# An antibody Fv against a Rhodococcus DUF3263 protein

The surface this antibody covers is a helix–loop–helix stretch of a DUF3263 domain-containing protein from Rhodococcus. Two phenylalanines and several aliphatic side chains lie there among polar and charged groups. All structures and binding effects here are a model's predictions, and none has been measured.

Target: MTHDEHSMLAFAMKWLPYGGGDEQMLPEFGLVPSAFYQRLQTMLISRAFLGIEFATRQQLLEQCAVKLSSPAEPIRRKRKGAQIA

Starting Fv: VH: DVQLQESGPSLVKPSQTLSLTCSVTGDSITLNPWSWIRKFPGNRLEYMGYVSYSGSTYYNPSLKSRISITRDTSKNQYYLDLNSVTTEDTATYYCANLFLEYWGQGTLVTVSA VL: DIVLTQSPATLSVTPGNSVSLSCRASQSVSMFLHWYQQKSHESPRLLIKYATTLESGIPSRFSGSGSGTDFTLSINSVETEDFGMYFCQQSKKESFTFGGGTKLEIK

This is the structural model for those sequences.
């Protein structure tokens, strides 16, 4: 497992209890959430050993499935402070 | 690339301990969890358990305290011990990785007086 | 234990026709359902992992579908080398279980 793969796995495990670290993925990895979860899913499926608890692996895979199957409509925040001319 | 090979006796008497070896080539056993599975006459498959990379184990409750899975990292082998066997333990025994992606060829063990 | 029920127990098919094999779980296994083929005197061979993902080296005529409790293995245009036993297996829990199998045989 490469250094980048270890870092992605550690990050995903850290944020799993909080619904994922989607907003931190671009600053930390240069990846939008869909790209992050696709790479994570591929790693979890293609490797027999990741050095993590069985239940944690299954939870991460379920999270990937949810995140990748969502319609992916970004939450539109109301940003009406600055007004257009 | 990864090859698994079961070895051990083909005949075991009731009440004895069934002991099998899985020899792994093409990969280090410290990098994967490793499983034992058996297939009874009549095509019923039963998952027996695994040993993890850290040496911790999972055992199928149906085998209660009769099962032990161990490893020897210097020989790149892992082992099955099944105590107090009866004729109902007659089966083909397979070693495999944890998620059952690659399997050994299997070895038939008959338990008979 | 999670019980996997496969149907039919035996399926007779003429080569060239397509078939579907069913696996039903006694409780949700989410995506954690896998399909194996076992021919006489051989070890099981993984065909489909995680319900829908084709294992490397497996012909594309095999496909998997379903999630939760109802799963299907489909074989498009059955070939003579496809005859044998098919098993589903769940890995939702460490207490992995297998279905009772479907025998695919020539009609």
């Amino acid at each position: 497992m490469t250094h980048d793969e270890h870092s992605m796995l550690a990050f995903a495990m850290k944020w799993l209890p909080y619904g994922g670290g989607d907003e931190q993925m671009l600053p930390e990895f240069g990846l939008v959430p869909s790209a992050f979860y696709q790479r994570l899913q591929t790693m979890l499926i293609s490797r027999a050993f990741l050095g993590i608890e069985f239940a944690t692996r299954q939870q991460l895979l379920e999270q990937c499935a949810v995140k990748l199957s969502s319609p992916a409509e970004p939450i539109r925040r109301k940003r009406k402070g600055a007004q257009i001319a | 690339d990864v090859q698994l090979q079961e070895s051990g006796p083909s005949l075991v008497k009731p009440s004895q301990t069934l002991s099998l070896t899985c020899s792994v080539t093409g990969d280090s056993i410290t990098l994967n969890p490793w499983s034992w599975i058996r297939k009874f006459p009549g095509n019923r498959l039963e998952y027996m358990g695994y040993v993890s990379y850290s040496g911790s184990t999972y055992y199928n409750p149906s085998l209660k305290s009769r099962i032990s899975i161990t490893r020897d990292t210097s020989k790149n082998q892992y082992y099955l011990d099944l105590n107090s066997v009866t004729t109902e333990d007659t089966a083909t025994y397979y070693c495999a990785n944890l998620f059952l992606e690659y399997w050994g060829q299997g070895t038939l063990v008959t338990v008979s007086a | 234990d999670i019980v996997l029920t496969q149907s039919p127990a035996t399926l007779s098919v003429t080569p060239g026709n397509s078939v579907s094999l069913s696996c039903r779980a006694s409780q949700s296994v989410s995506m954690f359902l896998h399909w194996y083929q076992q021919k006489s005197h051989e070890s099981p061979r993984l065909l489909i992992k995680y319900a829908t993902t084709l294992e490397s080296g497996i012909p594309s005529r095999f496909s998997g579908s379903g999630s939760g409790t109802d799963f299907t293995l489909s074989i498009n245009s059955v070939e003579t080398e496809d005859f044998g036993m098919y098993f589903c297996q769940q890995s939702k829990k460490e207490s992995f279980t297998f279905g009772g199998g479907t025998k695919l045989e020539i009609k």

Numbering runs sequentially along each chain. Antibody residues carry VH or VL, and unprefixed residues are the target's. At the start, VH meets F49 and G51 in the loop and F54 and R57 in the following helix. VL covers I45 on one helix and F54, R57, Q58, L61 and E62 on the other. Each mutant is built from and compared with the reference, the best design so far.

## 1. VL M31E

With VL M31E, computed binding goes down. The CDR-L1 methionine lies against L61, whereas glutamate finds no stable partner, and the VH contacts around F49 rearrange. A carboxylate is probably a poor neighbor for this leucine.

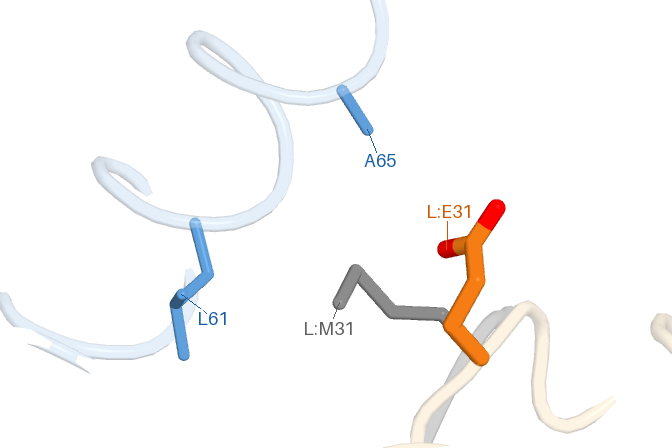
VL M31E near L61 and A65, with the old side chain gray, the new one orange and target residues blue. The close-ups each come from a single predicted structure, whose polar contacts are dashed; the discussion ignores those that don't recur across predictions.

## 2. VL-independent CDR-H1 position: VH L31T

VH L31T scores level with the reference. Leucine only grazes F49, while threonine rests against it. The closer contact brings no evident benefit, and leucine stays.

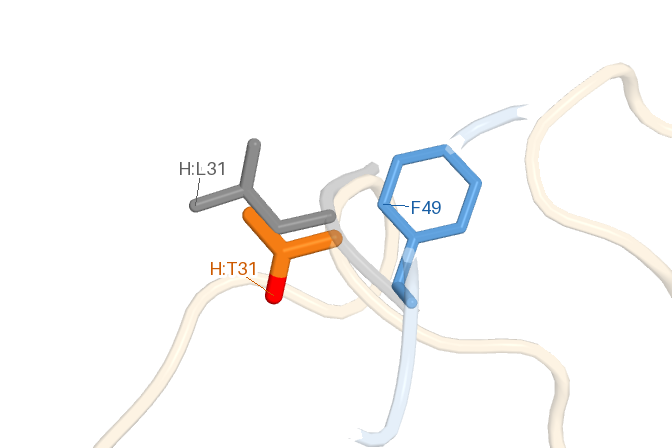
VH L31T beside F49.

## 3. VH F99Y

Computed binding goes up with VH F99Y, which becomes the reference. The CDR-H3 ring keeps F54 and R57 and now reaches A48. VL T53 also meets I45, while VH P33 leaves F49. Broader coverage may explain the gain, since the added hydroxyl shows no hydrogen bond to the target.

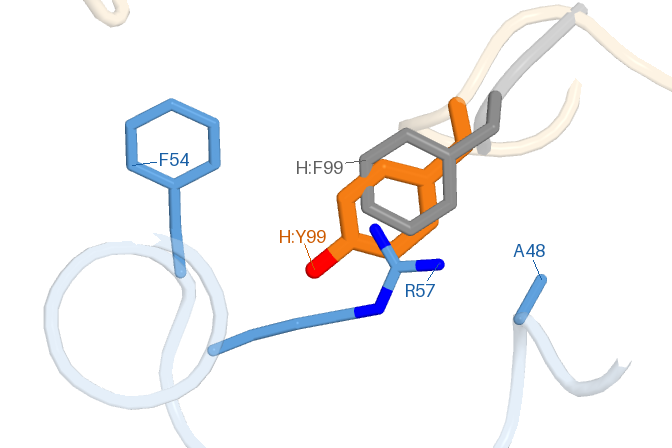
VH F99Y with A48, F54 and R57.

## 4. VH Y102F

VH Y102F leaves computed binding essentially unchanged and is not kept. Without its hydroxyl, this CDR-H3 ring contacts A48 in place of F49, apparently an even trade.

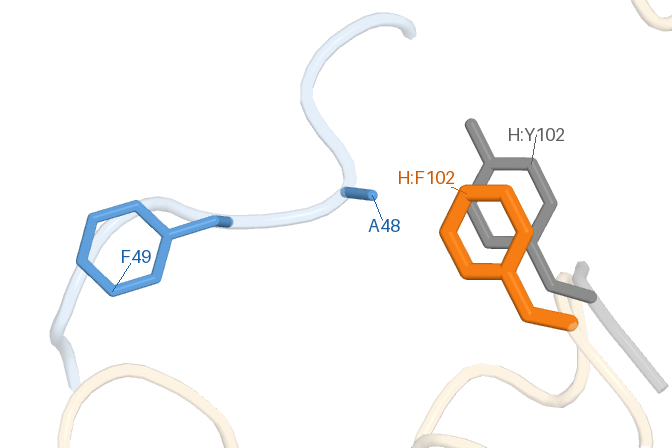
VH Y102F near A48 and F49.

## 5. VH Y99L + VL K92E

The mutant VH Y99L + VL K92E scores far below the reference. The model cannot place it reliably, so its contacts are unknown. The substitutions remove the ring that meets A48, F54 and R57, and reverse the CDR-L3 charge that pairs with E62. Repulsion between glutamates is plausible, but neither change is isolated.

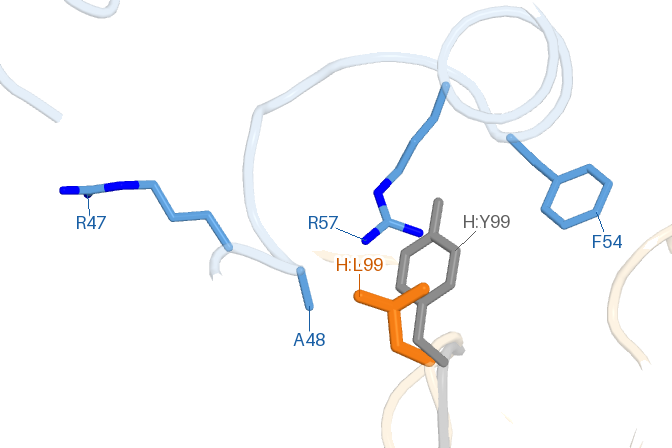
VH Y99L, overlaid on the reference pose, with R47, A48, F54 and R57.

## 6. VH N32S + VL S91T

For VH N32S + VL S91T, computed binding goes down. Serine loses the asparagine's contact with F49, while VL T91 preserves the backbone hydrogen bond to Q58. The shorter CDR-H1 side chain is the visible suspect, though threonine's extra methyl could also cost something.

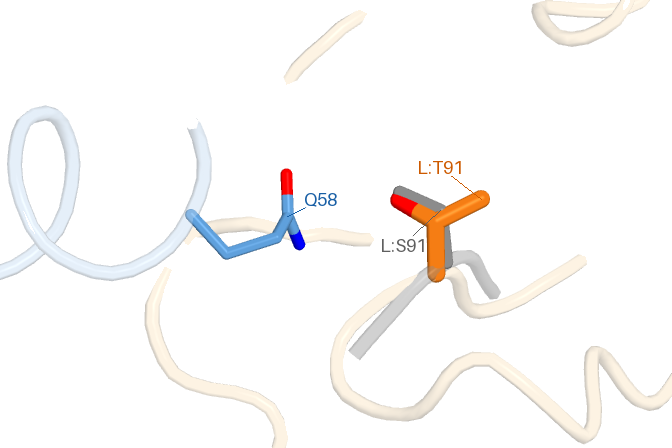
VL S91T beside Q58.

## 7. VL E94Q

VL E94Q scores about the same as the reference, which stands. Glutamate and glutamine both lie against F54, suggesting that this CDR-L3 contact depends more on shape than on charge.

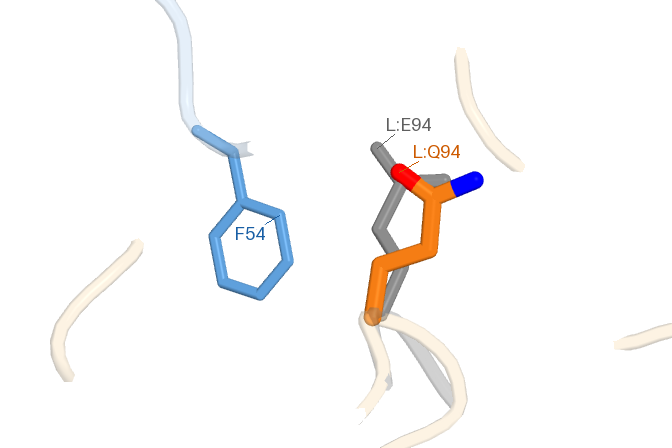
VL E94Q beside F54.

## 8. VH N32V + VL K92I

Computed binding falls with VH N32V + VL K92I. Valine maintains contact with F49, but isoleucine gives up the salt bridge to E62 and merely brushes F54 and Q58. The missing ion pair is a likely cause, although valine may contribute.

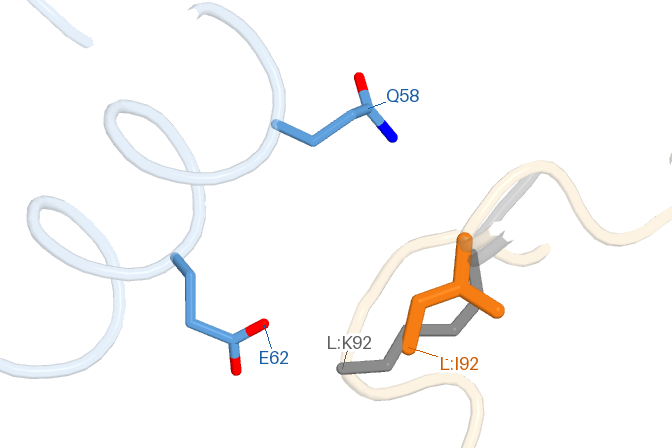
VL K92I with Q58 and E62.

## 9. VH N32P + VH L98F

VH N32P + VH L98F scores below the reference. Proline meets A48 as well as F49, and phenylalanine keeps the leucine's contact with F54. VL S30 settles against E62, but VH Y53 loses G51, including the hydrogen bond to its backbone. Either the rigid proline or the larger CDR-H3 side chain could disturb the fit.

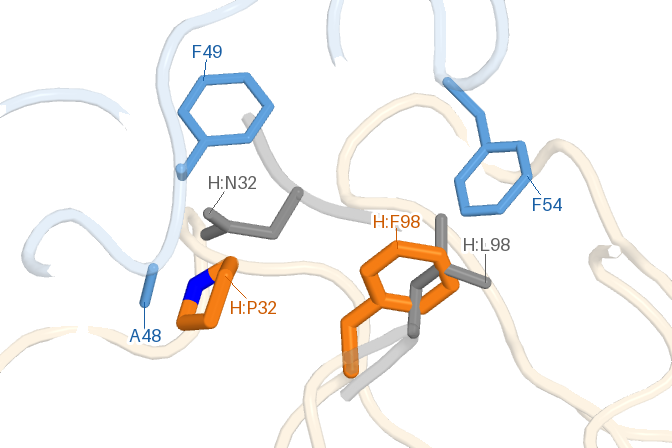
VH N32P + VH L98F with A48, F49 and F54.

## 10. VH L98F

On its own, VH L98F also sends computed binding down. Both side chains touch F54, so the contacts do not explain the loss. This substitution could account for at least part of the preceding result.

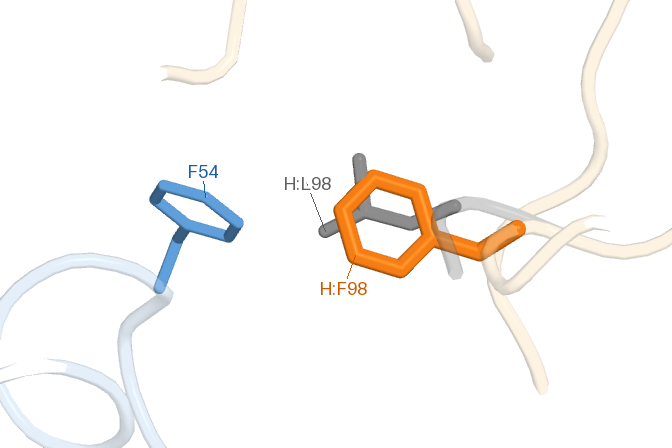
VH L98F beside F54.

## 11. VH Y53I

VH Y53I scores above the reference and replaces it. The CDR-H2 tyrosine lies along G51, I52 and E53 and hydrogen-bonds to the G51 backbone. Isoleucine covers the same residues and makes a backbone hydrogen bond to E53, as does VH S54. VH N32 takes over the bond to G51, and VH W34 gains F49. The compact, branched side chain seems to let the antibody and target loops sit closer.

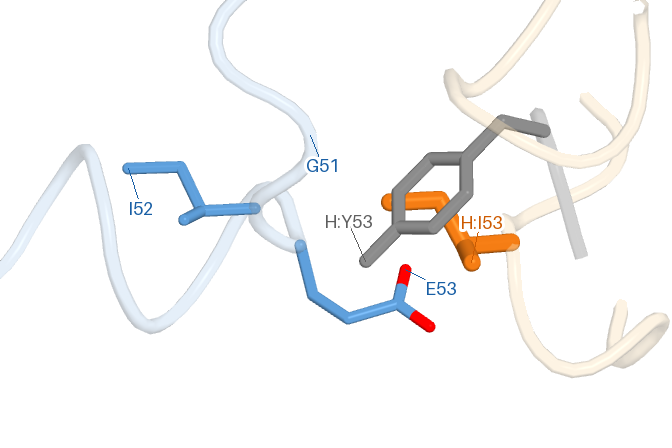
VH Y53I with G51, I52 and E53.

## 12. VH I53R

With VH I53R, computed binding goes down. Arginine retains only G51 and forms no salt bridge with E53. VL K92 gains packing against E62, but VH V2 loses F49, and VH N32 loses both F49 and its bond to G51. A long, charged side chain apparently unsettles the loop contacts.

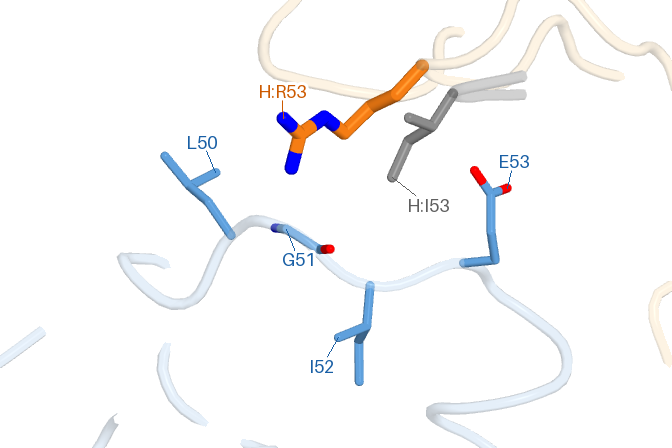
VH I53R with L50, G51, I52 and E53.

## 13. VH N32Y + VH P33Y

Computed binding drops steeply for VH N32Y + VH P33Y. VH Y32 still meets F49 but lacks the bond to G51, and VH Y33 only skims I52, E53 and F54. VH I53 loses I52 and its backbone bond to E53, while VH V2 leaves F49. Together, the rings probably crowd the target loop.

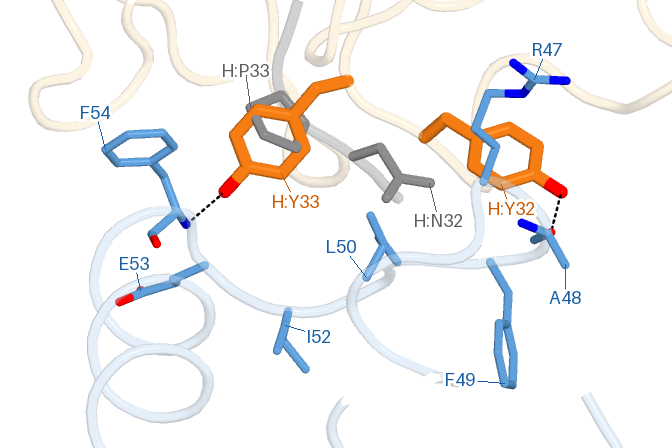
VH N32Y + VH P33Y beside the target stretch from R47 to F54.

## 14. VH N32D

VH N32D makes no appreciable difference to computed binding, so asparagine stays. Aspartate, similar in size and shape, preserves the F49 contact and the bond to the G51 backbone. Elsewhere, VL K49 gains a hydrogen bond to the S46 backbone as VL Y50 loses one to R57.

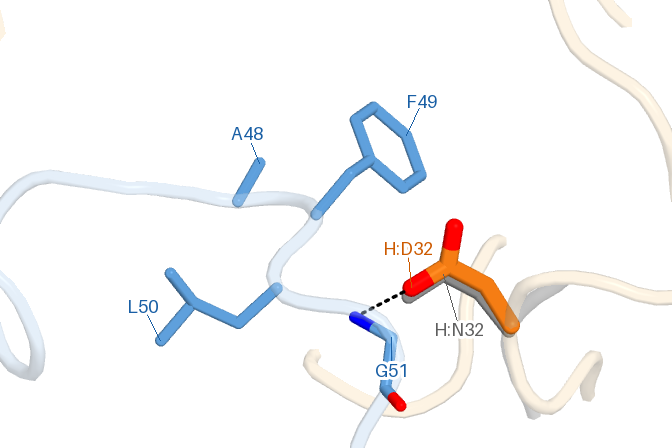
VH N32D with A48, F49, L50 and G51.

## 15. VH S52R + VH Y99L

Computed binding goes up with VH S52R + VH Y99L, and both are carried forward. In CDR-H2, arginine lies against E53, which serine hardly reaches. The opposite charges may help, though no salt bridge appears. Leucine keeps R57 but gives up F54, and VL Y50 loses its bond to R57.

Neither substitution can be credited alone. Leucine is evidently tolerated in this setting, which casts more suspicion on VL K92E in mutant 5.

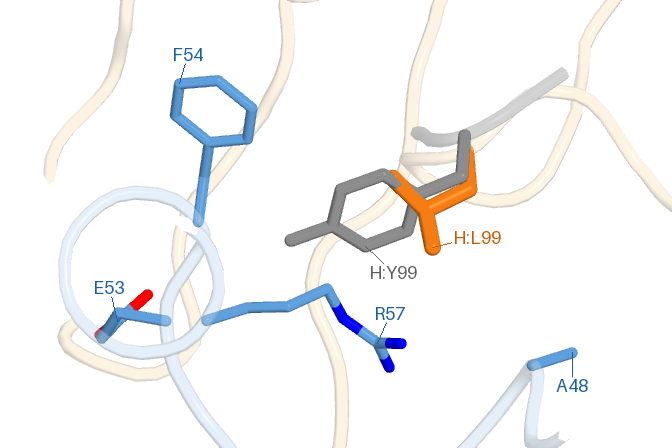
VH Y99L with A48, E53, F54 and R57.

## 16. VH I53Q + VL F32I

VH I53Q + VL F32I scores far below the reference. Glutamine abandons G51, I52 and E53, while the CDR-L1 isoleucine keeps L61 but loses Q58 and E62. VH N32 loses its bonds to the L50 and G51 backbone, and VH V2 leaves F49. Renewed contacts from VH P33 to F49 and VL Y50 to R57 do not compensate. Both loop and helix lose coverage, so the cost may be shared.

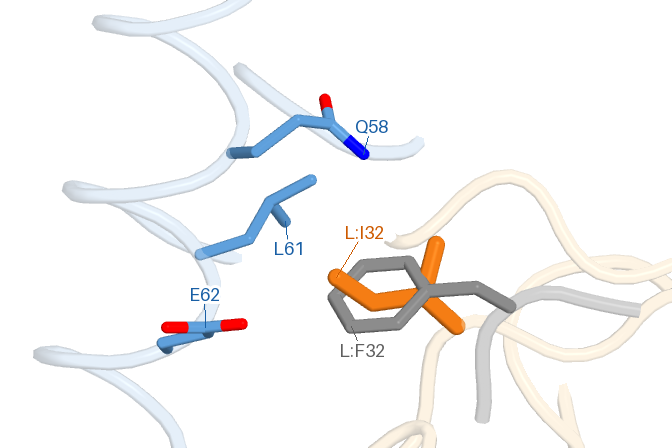
VL F32I with Q58, L61 and E62.

## 17. VL F32S

VL F32S brings computed binding down sharply. Phenylalanine spans Q58, L61 and E62, whereas serine scarcely reaches Q58. VH N32 also loses its bond to the L50 backbone. This single substitution suggests that the helix face needs a broad side chain.

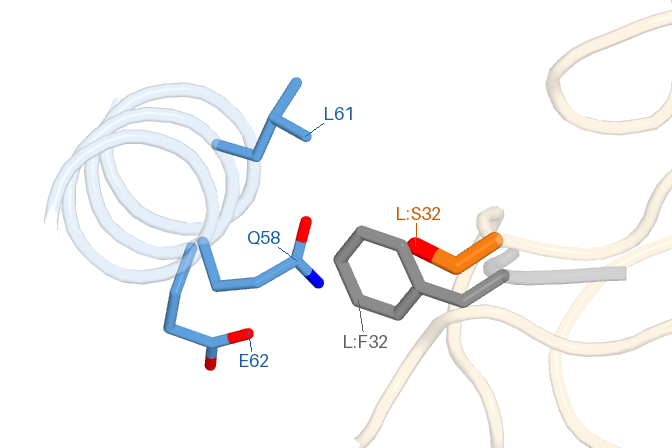
VL F32S with Q58, L61 and E62.

## The resulting design

Mutant 15 is the best overall, with computed binding far above the start and a confidently predicted interface. It carries VH S52R + VH Y53I + VH F99L, the last reached by way of tyrosine.

Final Fv: VH: DVQLQESGPSLVKPSQTLSLTCSVTGDSITLNPWSWIRKFPGNRLEYMGYVRISGSTYYNPSLKSRISITRDTSKNQYYLDLNSVTTEDTATYYCANLLLEYWGQGTLVTVSA VL: DIVLTQSPATLSVTPGNSVSLSCRASQSVSMFLHWYQQKSHESPRLLIKYATTLESGIPSRFSGSGSGTDFTLSINSVETEDFGMYFCQQSKKESFTFGGGTKLEIK

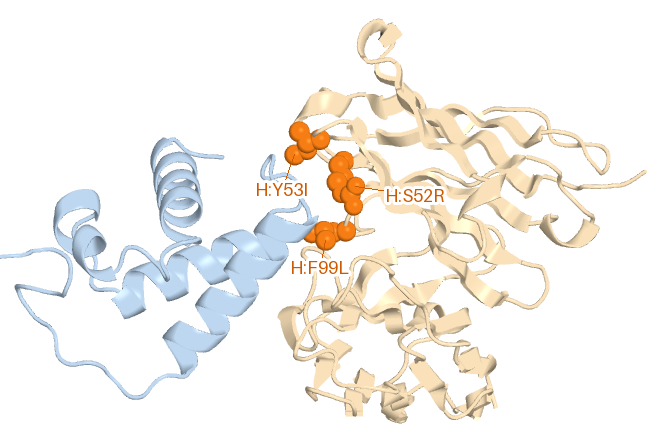
The final complex, with the target pale blue, the antibody pale orange and side chains that differ from the start as orange spheres.

## What the predictions favor

Along the target loop, the predictions favor a close fit with backbone hydrogen bonds. Isoleucine at VH 53 covers G51, I52 and E53, and a small polar residue at VH 32, asparagine or aspartate, touches F49 while bonding to the backbone. Arginine at VH 52 appears useful beside E53, though it is tested only together with leucine at VH 99.

On the helices, they favor phenylalanine at VL 32 across Q58, L61 and E62, lysine at VL 92 opposite E62, and leucine at VH 98 against F54. Methionine at VL 31 and tyrosine at VL 50 cover the nonpolar patch of I45 and L61. VH 31, VH 102 and VL 94 tolerate the alternatives tried, and VH 99 accepts a ring or leucine beside R57.

The choices to avoid are glutamate at VL 31, serine at VL 32, arginine at VH 53 and phenylalanine at VH 98. Evidence from double mutants also argues against paired tyrosines at VH 32 and 33, glutamine at VH 53, and giving up the positive charge that faces E62.